# A minibinder for bacterial anaerobic class I fumarate hydratase

Target, the fumarate hydratase: MREQKLTTPVSKEILANLACGDEVLISGRIYTARDAAHKAMLKMAQEGEKLPFDPRGAIIYFAGPSPAPPGFPIGSCGPTTSSRMDPFTKTMFELGIAAQLGKGPRGKEVIQTLVDFGGVYLVALGGAGALLAEKVKKARLLAFPELGPEAVYELEVENFPAIVAIDSKGNNIFKN

Starting binder, 80 residues: MEIDLSGLTEEEMVDKAVALFERVSTDDNKFFFNLDRFLDFLYEEKKKKSPALSDEAMDRVARAVFRRLIEGYLERQARQ

In silico complex, binder last:
Amino acid sequence: MREQKLTTPVSKEILANLACGDEVLISGRIYTARDAAHKAMLKMAQEGEKLPFDPRGAIIYFAGPSPAPPGFPIGSCGPTTSSRMDPFTKTMFELGIAAQLGKGPRGKEVIQTLVDFGGVYLVALGGAGALLAEKVKKARLLAFPELGPEAVYELEVENFPAIVAIDSKGNNIFKN
Amino acid sequence: MEIDLSGLTEEEMVDKAVALFERVSTDDNKFFFNLDRFLDFLYEEKKKKSPALSDEAMDRVARAVFRRLIEGYLERQARQ
């Protein structure tokens, strides 16, 4: 099992080098979005509106961060079940995202999308929000404040641990 | 289910945690579901029973536990 450092935004060349089962340490900016945020962003894209962040090379983290305790950027930051975002995934990769980060398996349509667009699916190491929250150095609300915890946040992370669950060749940790 | 990491080296902590997981998680169809909950469990047990263990040391232990469990899982999948 290899350890790879990823710095966002992530190039297609870097993504092509990632293999299913690799450990990655993510540094830079990542963006949170769950169901409601995805629906809002897809509507914006359909209407020709600019998204709240540049999607090219972005990592989308399927989480709704909890309110931060004093002295911390966020509270808990564990991911939600990724398959809930399967219906939105093709459009997000068409917009240029590099990867999705979450937990749990994905449908076959997602695997094909990753192959078609050269993207990857990452699963977060540790479901404990406190462990993952420690790797988040800054958090900034970017969009959809009316969605509360499901709003889009920009997170600045340092050595945020994940595993390549589905690589750009379609190898899948859940089915191998 | 309980685990006390106090008074152990980091290698001993990793060995103890891996052994416990392997004893309670025997169905690889649930491996990732169980692993997710197990890491939460380790952090909770550290808070309750091993407060002297630094957050940095716990991070190293948790990552080592995760790595070893994933490697074991991948080895088992490769044999099938």
């Amino acid at each position: 099992m290899r350890e790879q450092k990823l710095t966002t935004p992530v190039s297609k060349e870097i993504l092509a080098n990632l293999a299913c089962g690799d450990e990655v340490l993510i540094s830079g900016r990542i963006y949170t979005a769950r169901d409601a945020a995805h629906k809002a962003m897809l509507k914006m894209a359909q209407e020709g509106e600019k998204l709240p962040f540049d999607p090219r090379g972005a990592i989308i983290y399927f989480a709704g961060p909890s309110p931060a305790p004093p002295g911390f950027p966020i509270g808990s930051c564990g991911p939600t079940t990724s398959s809930r975002m399967d219906p939105f995934t093709k459009t997000m990769f068409e917009l240029g995202i590099a990867a999705q980060l979450g937990k749990g398996p994905r449908g076959k349509e997602v695997i094909q999308t990753l192959v078609d667009f050269g993207g990857v699916y990452l699963v977060a190491l540790g479901g404990a929000g406190a462990l993952l929250a420690e790797k988040v150095k800054k958090a900034r609300l970017l969009a959809f404040p009316e969605l509360g915890p499901e709003a889009v946040y920009e997170l600045e992370v340092e050595n945020f641990p994940a595993i390549v669950a589905i690589d750009s060749k379609g190898n899948n940790i859940f089915k191998n | 289910m309980e685990i006390d990491l106090s008074g152990l080296t980091e290698e001993e902590m990793v060995d103890k945690a891996v052994a416990l997981f392997e004893r309670v998680s025997t169905d690889d169809n649930k491996f990732f579901f169980n692993l997710d909950r197990f890491l939460d469990f380790l952090y909770e047990e550290k808070k309750k029973k091993s407060p002297a263990l630094s957050d940095e040391a716990m991070d190293r232990v948790a990552r080592a536990v995760f790595r070893r469990l994933i490697e074991g899982y991948l080895e088992r999948q490769a044999r099938q």

The binder sets helices 2 and 3 against the target. Helix 2 follows the target's L125–A128 loop, whose glycines leave backbone accessible, and reaches the hydrophobic pair I173 and F174. Helix 3 runs from target E134 and K135, past the acidic E3 and E23, to M1 and I173. All structures and binding outcomes here come from computation, not measurement.

1. The D55N variant is predicted to gain strength over the starting design. Binder D55 in helix 3 sits close to the like charge of target E134. Asparagine keeps the shape, drops the charge and hydrogen-bonds to E134, apparently turning repulsion into attraction. This becomes the current lead.

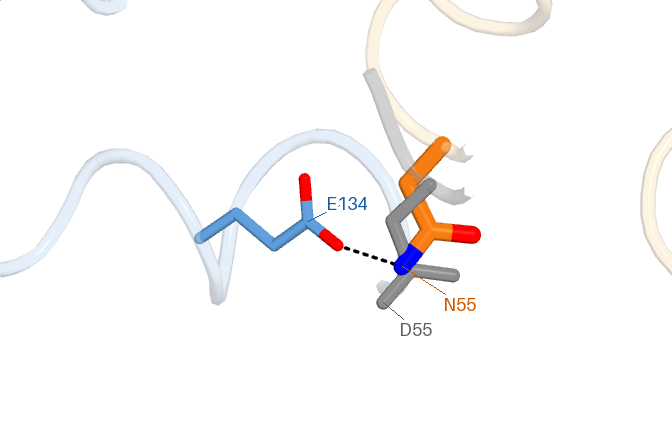
D55N beside target E134, with the old side chain gray, the new one orange and the target blue. Here and below, any dashes link polar atoms that lie close in one sampled model; a bond that most other predictions lack is treated as absent in the text.

2. R63Y+L74F is a large loss for predicted binding. In the lead's helix 3, R63 forms salt bridges with target E3 and E23, and L74 rests on target I173. Removing the positive charge is a plausible cause, but the variant cannot be placed reliably and the two effects cannot be separated. Neither is kept.

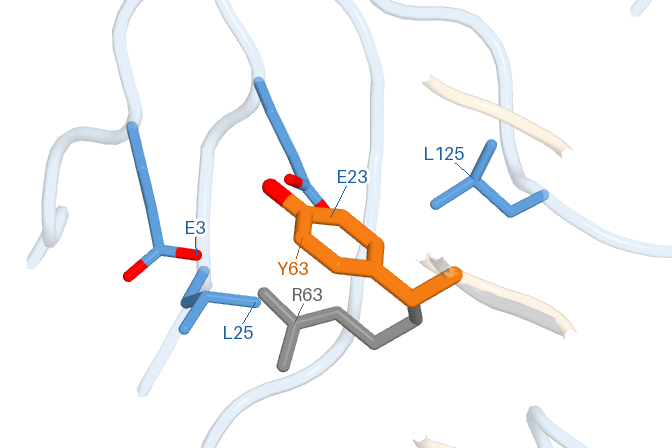
R63Y laid onto the earlier pose, near target E3, E23, L25 and L125.

3. With F32M+L39Q in helix 2, the target is expected to find the binder a tighter partner. M32 covers target I173 and F174 as the phenylalanine did. Q39 keeps leucine's contact with target G126, hydrogen-bonds to its backbone and reaches L125. Some packing lapses elsewhere, including binder F66 against target I163. Either mutation could supply the gain, and both enter the current lead.

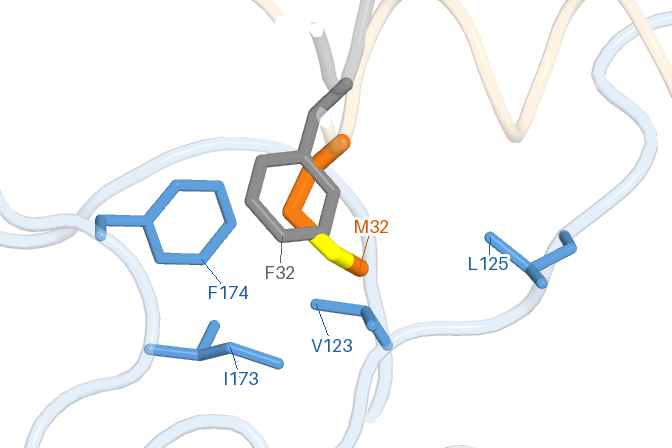
F32M among target V123, L125, I173 and F174.

4. The modelled interaction of E71F+Y73F is far weaker than the current lead's. In helix 3, E71 lies against target M1, and Y73 hydrogen-bonds to the backbone of target I173. Phenylalanine lacks the hydroxyl for that bond, which may matter, though with paired mutations and no dependable pose this is conjecture. The lead stands.

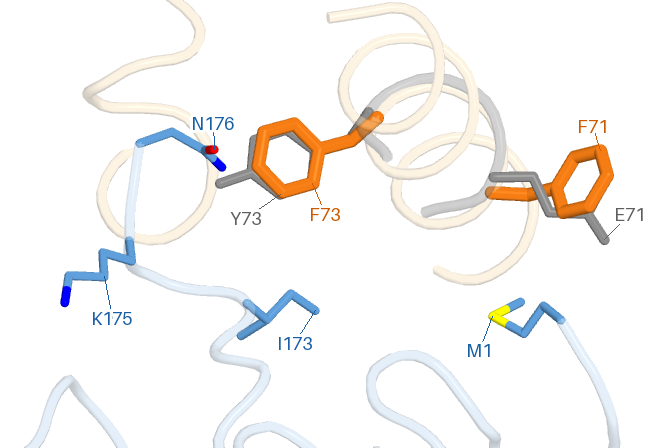
E71F+Y73F with target M1, I173, K175 and N176.

5. D40S is computed to be roughly binding-neutral. Binder D40 in helix 2 hydrogen-bonds to the backbone of target A128, whereas the shorter serine only grazes G127 and A128. New packing elsewhere, on target E134 and K175, may compensate. The lead keeps aspartate.

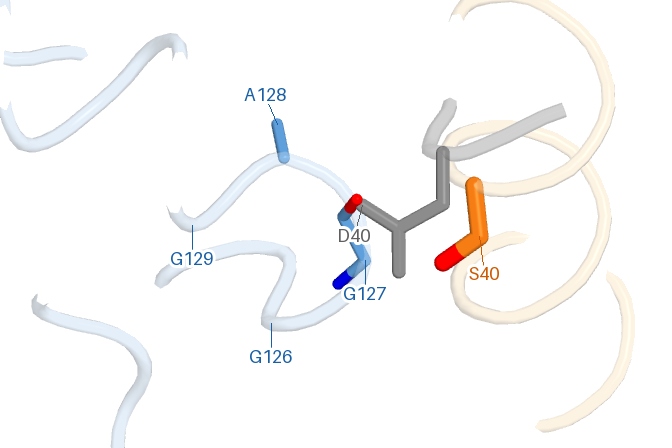
D40S beside target G126 through G129.

6. N29D is predicted to make the binder a much looser partner. N29, in a binder loop, only brushes target K175, and the variant has no reliable pose. An acid near a lysine looks reasonable, so the contacts do not explain the loss. N29 stays.

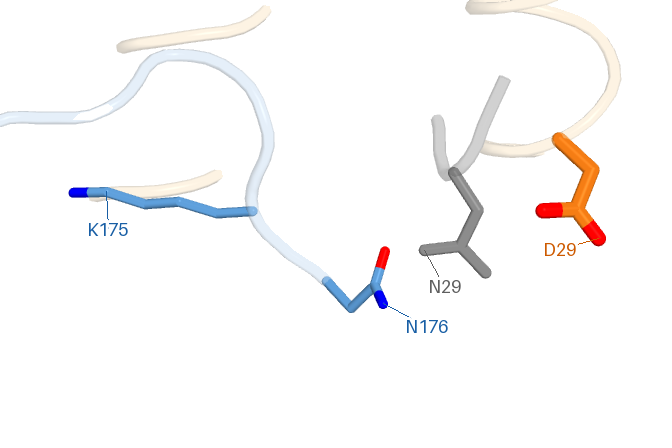
N29D laid onto the earlier pose, near target K175 and N176.

7. The I70L variant loses much of the current lead's predicted strength. Binder I70 in helix 3 sits against target M1 and I163. Leucine is the same size but branches farther out, which suggests that shape matters here, although the variant's placement is too uncertain to show how. I70 is retained.

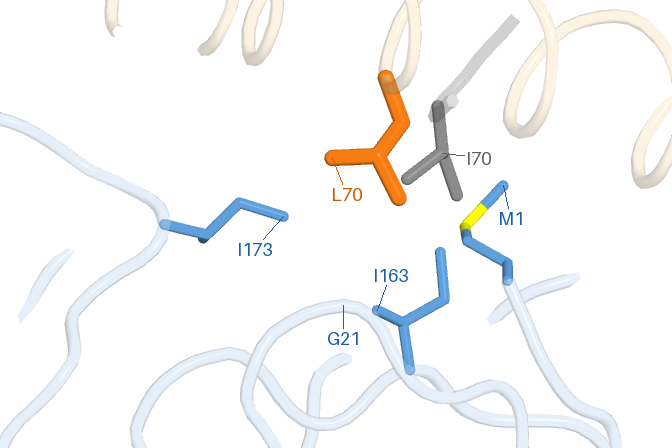
I70L among target M1, G21, I163 and I173.

8. F66A is a predicted gain for binding. The ring on helix 3 leans on target L125, which alanine hardly reaches. However, binder Y43 now meets target G127, and binder R63 meets target P161, so removing bulk may let the helices settle better. A66 joins the current lead.

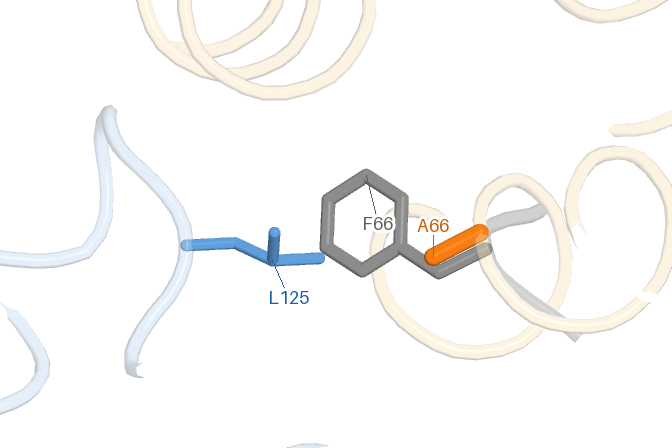
F66A beside target L125.

9. With M58F, the target should find the binder a looser partner, according to the prediction. Binder M58 in helix 3 has no consistent target contact. Phenylalanine reaches target L131, but binder D36 and D40 lose their hydrogen bonds to the backbone of target G126 and G127. That seems a poor exchange, and M58 stays.

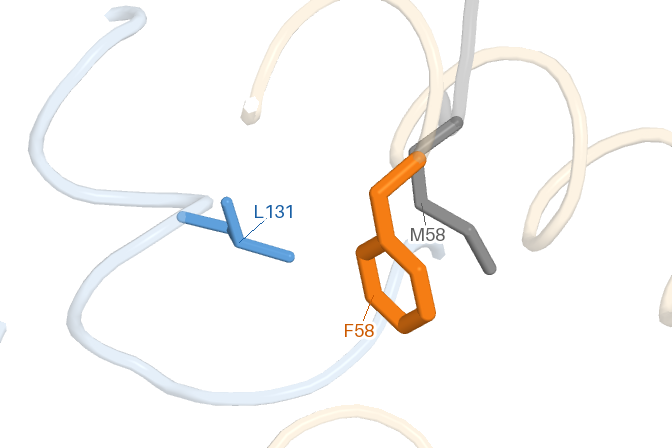
M58F beside target L131.

10. The computed interaction of N29D+A66K falls far below the current lead's. Binder residue 29 still just grazes target K175. K66 gains a salt bridge to target E23 and packs against L125, but the bond from binder N55 to target E134 goes, as do the contacts that arrived with alanine. N29D was already damaging alone, so lysine's share is unclear. Both are dropped.

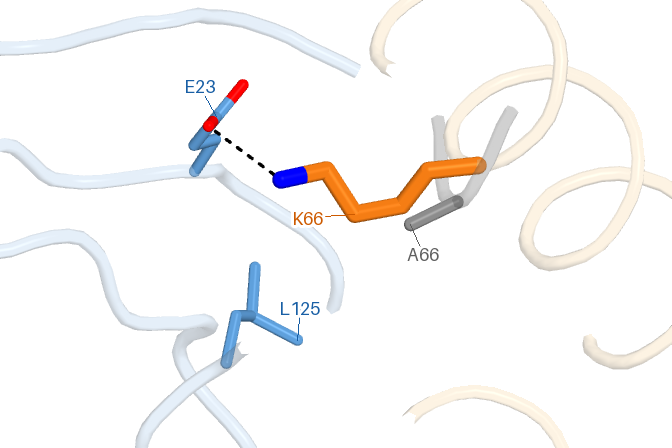
A66K with target E23 and L125.

11. D28A is a large loss for modelled binding. This binder loop aspartate makes only glancing contact with target K175, and the variant cannot be positioned with confidence. D28 might support the loop's conformation, but the contacts give no clear explanation. It is retained.

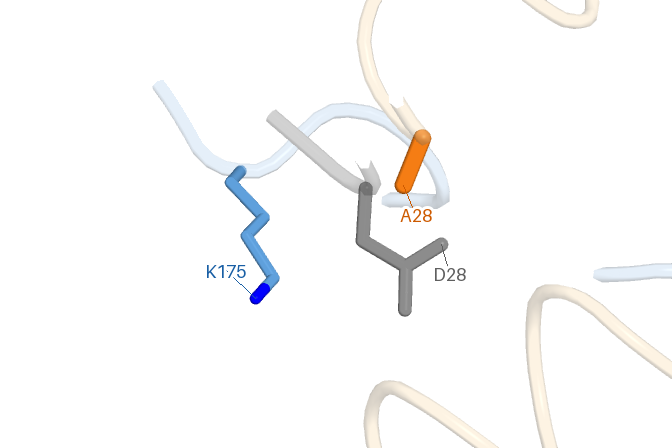
D28A near target K175.

12. M32Y+R63K is expected to give a far looser partner. Binder M32 covers target I173 and F174, while R63 pairs with target E3 and lies along E23, L25 and P161. Tyrosine may fit poorly, or lysine may be no substitute for arginine's broad guanidinium group. No trustworthy pose distinguishes these possibilities, and the lead is unchanged.

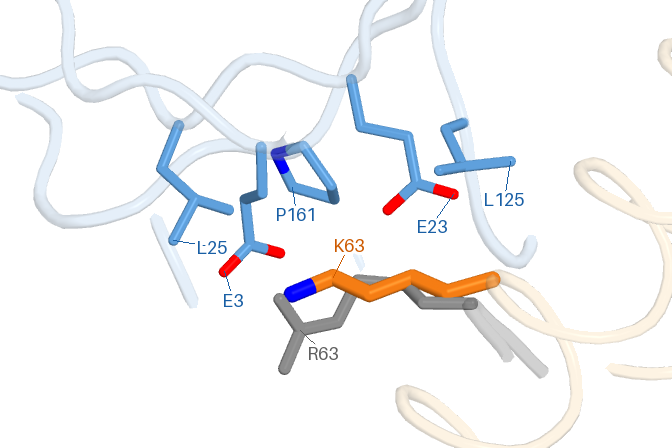
R63K among target E3, E23, L25, L125 and P161.

13. The Q39M variant roughly keeps the current lead's predicted strength. Both side chains reach from helix 2 to target L125 and G126. Glutamine's earlier hydrogen bond is already absent in this lead, which may be why a nonpolar residue of similar length serves as well. Q39 is carried forward.

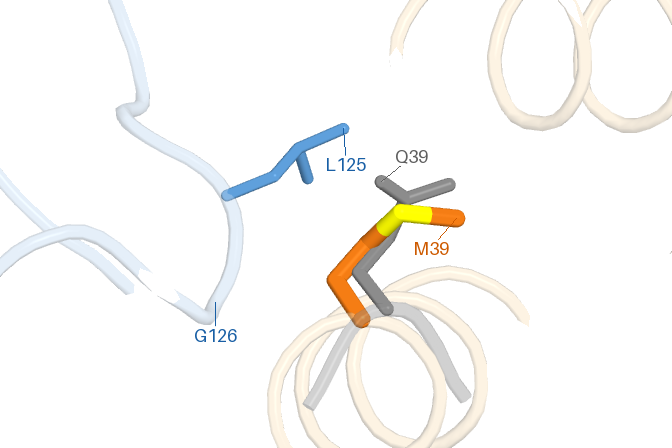
Q39M beside target L125 and G126.

14. Q77E is about neutral for predicted binding. Late in helix 3, a hydrogen bond to target K175 becomes a salt bridge, while binder Q80 loses its own hydrogen bond to that lysine. The changes may cancel, and the lead keeps Q77.

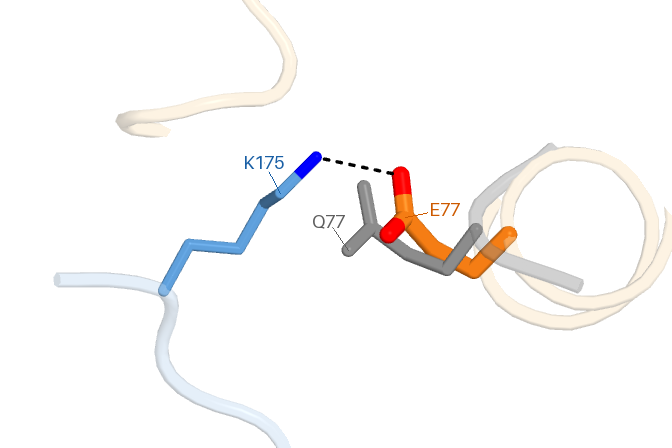
Q77E beside target K175.

15. With R63E, the binder is modelled as a looser partner. Reversing this helix 3 charge removes the salt bridge to target E3 and puts a carboxylate near target E23. The binder shifts, probably through repulsion, and helix 2 loses contacts with target L125 and G126. Arginine stays.

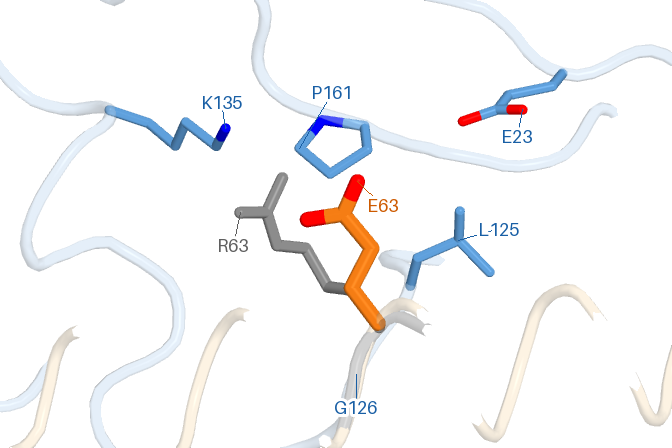
R63E with the old binder laid onto the new pose, showing target E23, L125, G126, K135 and P161.

16. The E71P+Y73R variant is predicted to bind far more weakly than the current lead. P71 still touches target M1, and R73 preserves the bond to target I173's backbone, though not the packing there. Binder D40 and Y43 also lose packing on the target's glycine loop. Proline may distort helix 3, but its effect is not isolated. Neither mutation is kept.

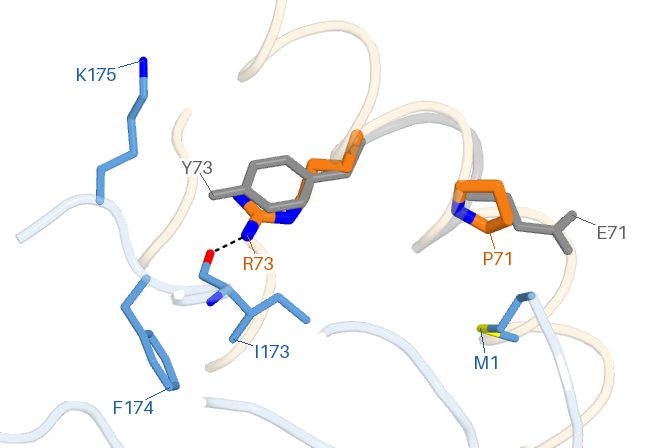
E71P+Y73R with target M1, I173, F174 and K175.

17. Q39I+D59E is a gain for computed binding. In helix 2, I39 keeps the contact with target G126 and gives up L125. In helix 3, E59 retains aspartate's salt bridge to target K135. The contacts do not account for the gain, though glutamate's longer reach and greater helix propensity could help, as could isoleucine's hydrophobicity. The pair enters the current lead.

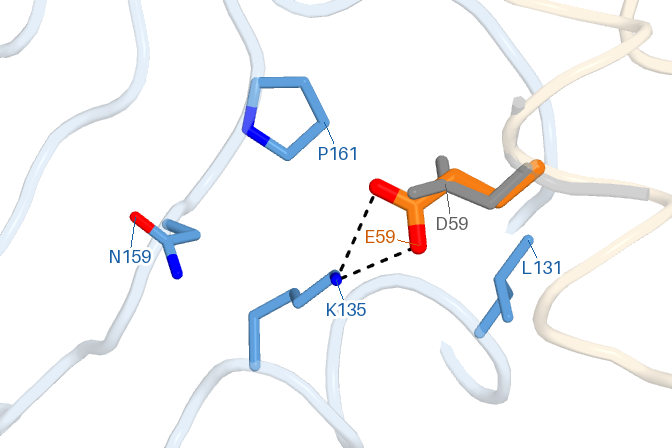
D59E with target L131, K135, N159 and P161.

18. With Y73W, the target is predicted to find the binder a looser partner. The larger ring on helix 3 contacts target I173 and K175 but gives up tyrosine's hydrogen bond to the I173 backbone. Extra surface apparently does not repay that bond, and Y73 stays.

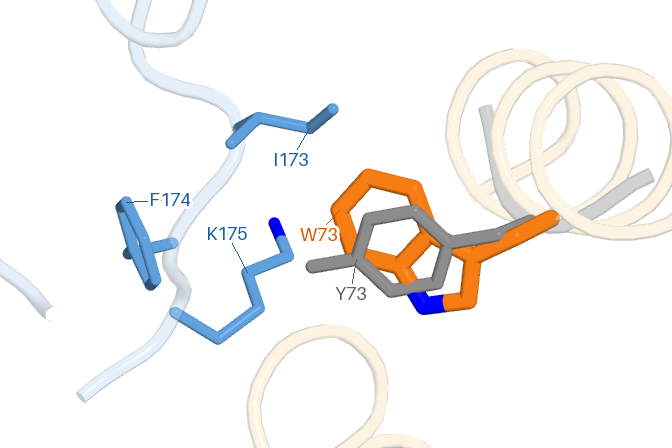
Y73W beside target I173, F174 and K175.

The best design is variant 17, which differs from the start by F32M+L39I+D55N+D59E+F66A. Its interface is modelled with confidence, and its predicted binding is far better than the starting binder's.

Final sequence: MEIDLSGLTEEEMVDKAVALFERVSTDDNKFMFNLDRFIDFLYEEKKKKSPALSNEAMERVARAVARRLIEGYLERQARQ

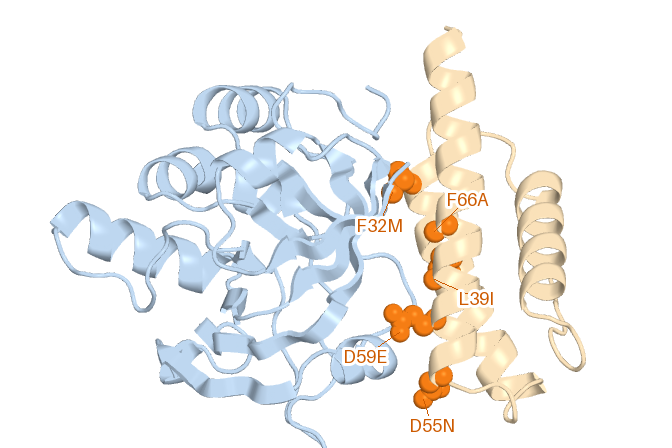
The final complex, with the target pale blue, the binder pale orange and side chains that differ from the start as orange spheres.

Along helix 3, the predictions favor a binder that complements the target's charges: neutral N55 opposite target E134, an acid at 59 for target K135, and R63 and R67 at the target's E3/E23 patch. They also favor a small residue at 66, isoleucine at 70 against target M1 and I163, and tyrosine at 73 to both pack against and hydrogen-bond to target I173.

On helix 2, the preferred design lays M32 over target I173 and F174, packs L35, I39 and Y43 along the target's glycine loop, and bonds to that loop's backbone through D36 and D40. Binder positions 39, 40 and 77 allow some variation. The predictions argue against acids facing target acids, aromatic bulk at 58 or 66, leucine at 70, tryptophan at 73, and the loop mutations D28A and N29D, even though that binder loop scarcely meets the target.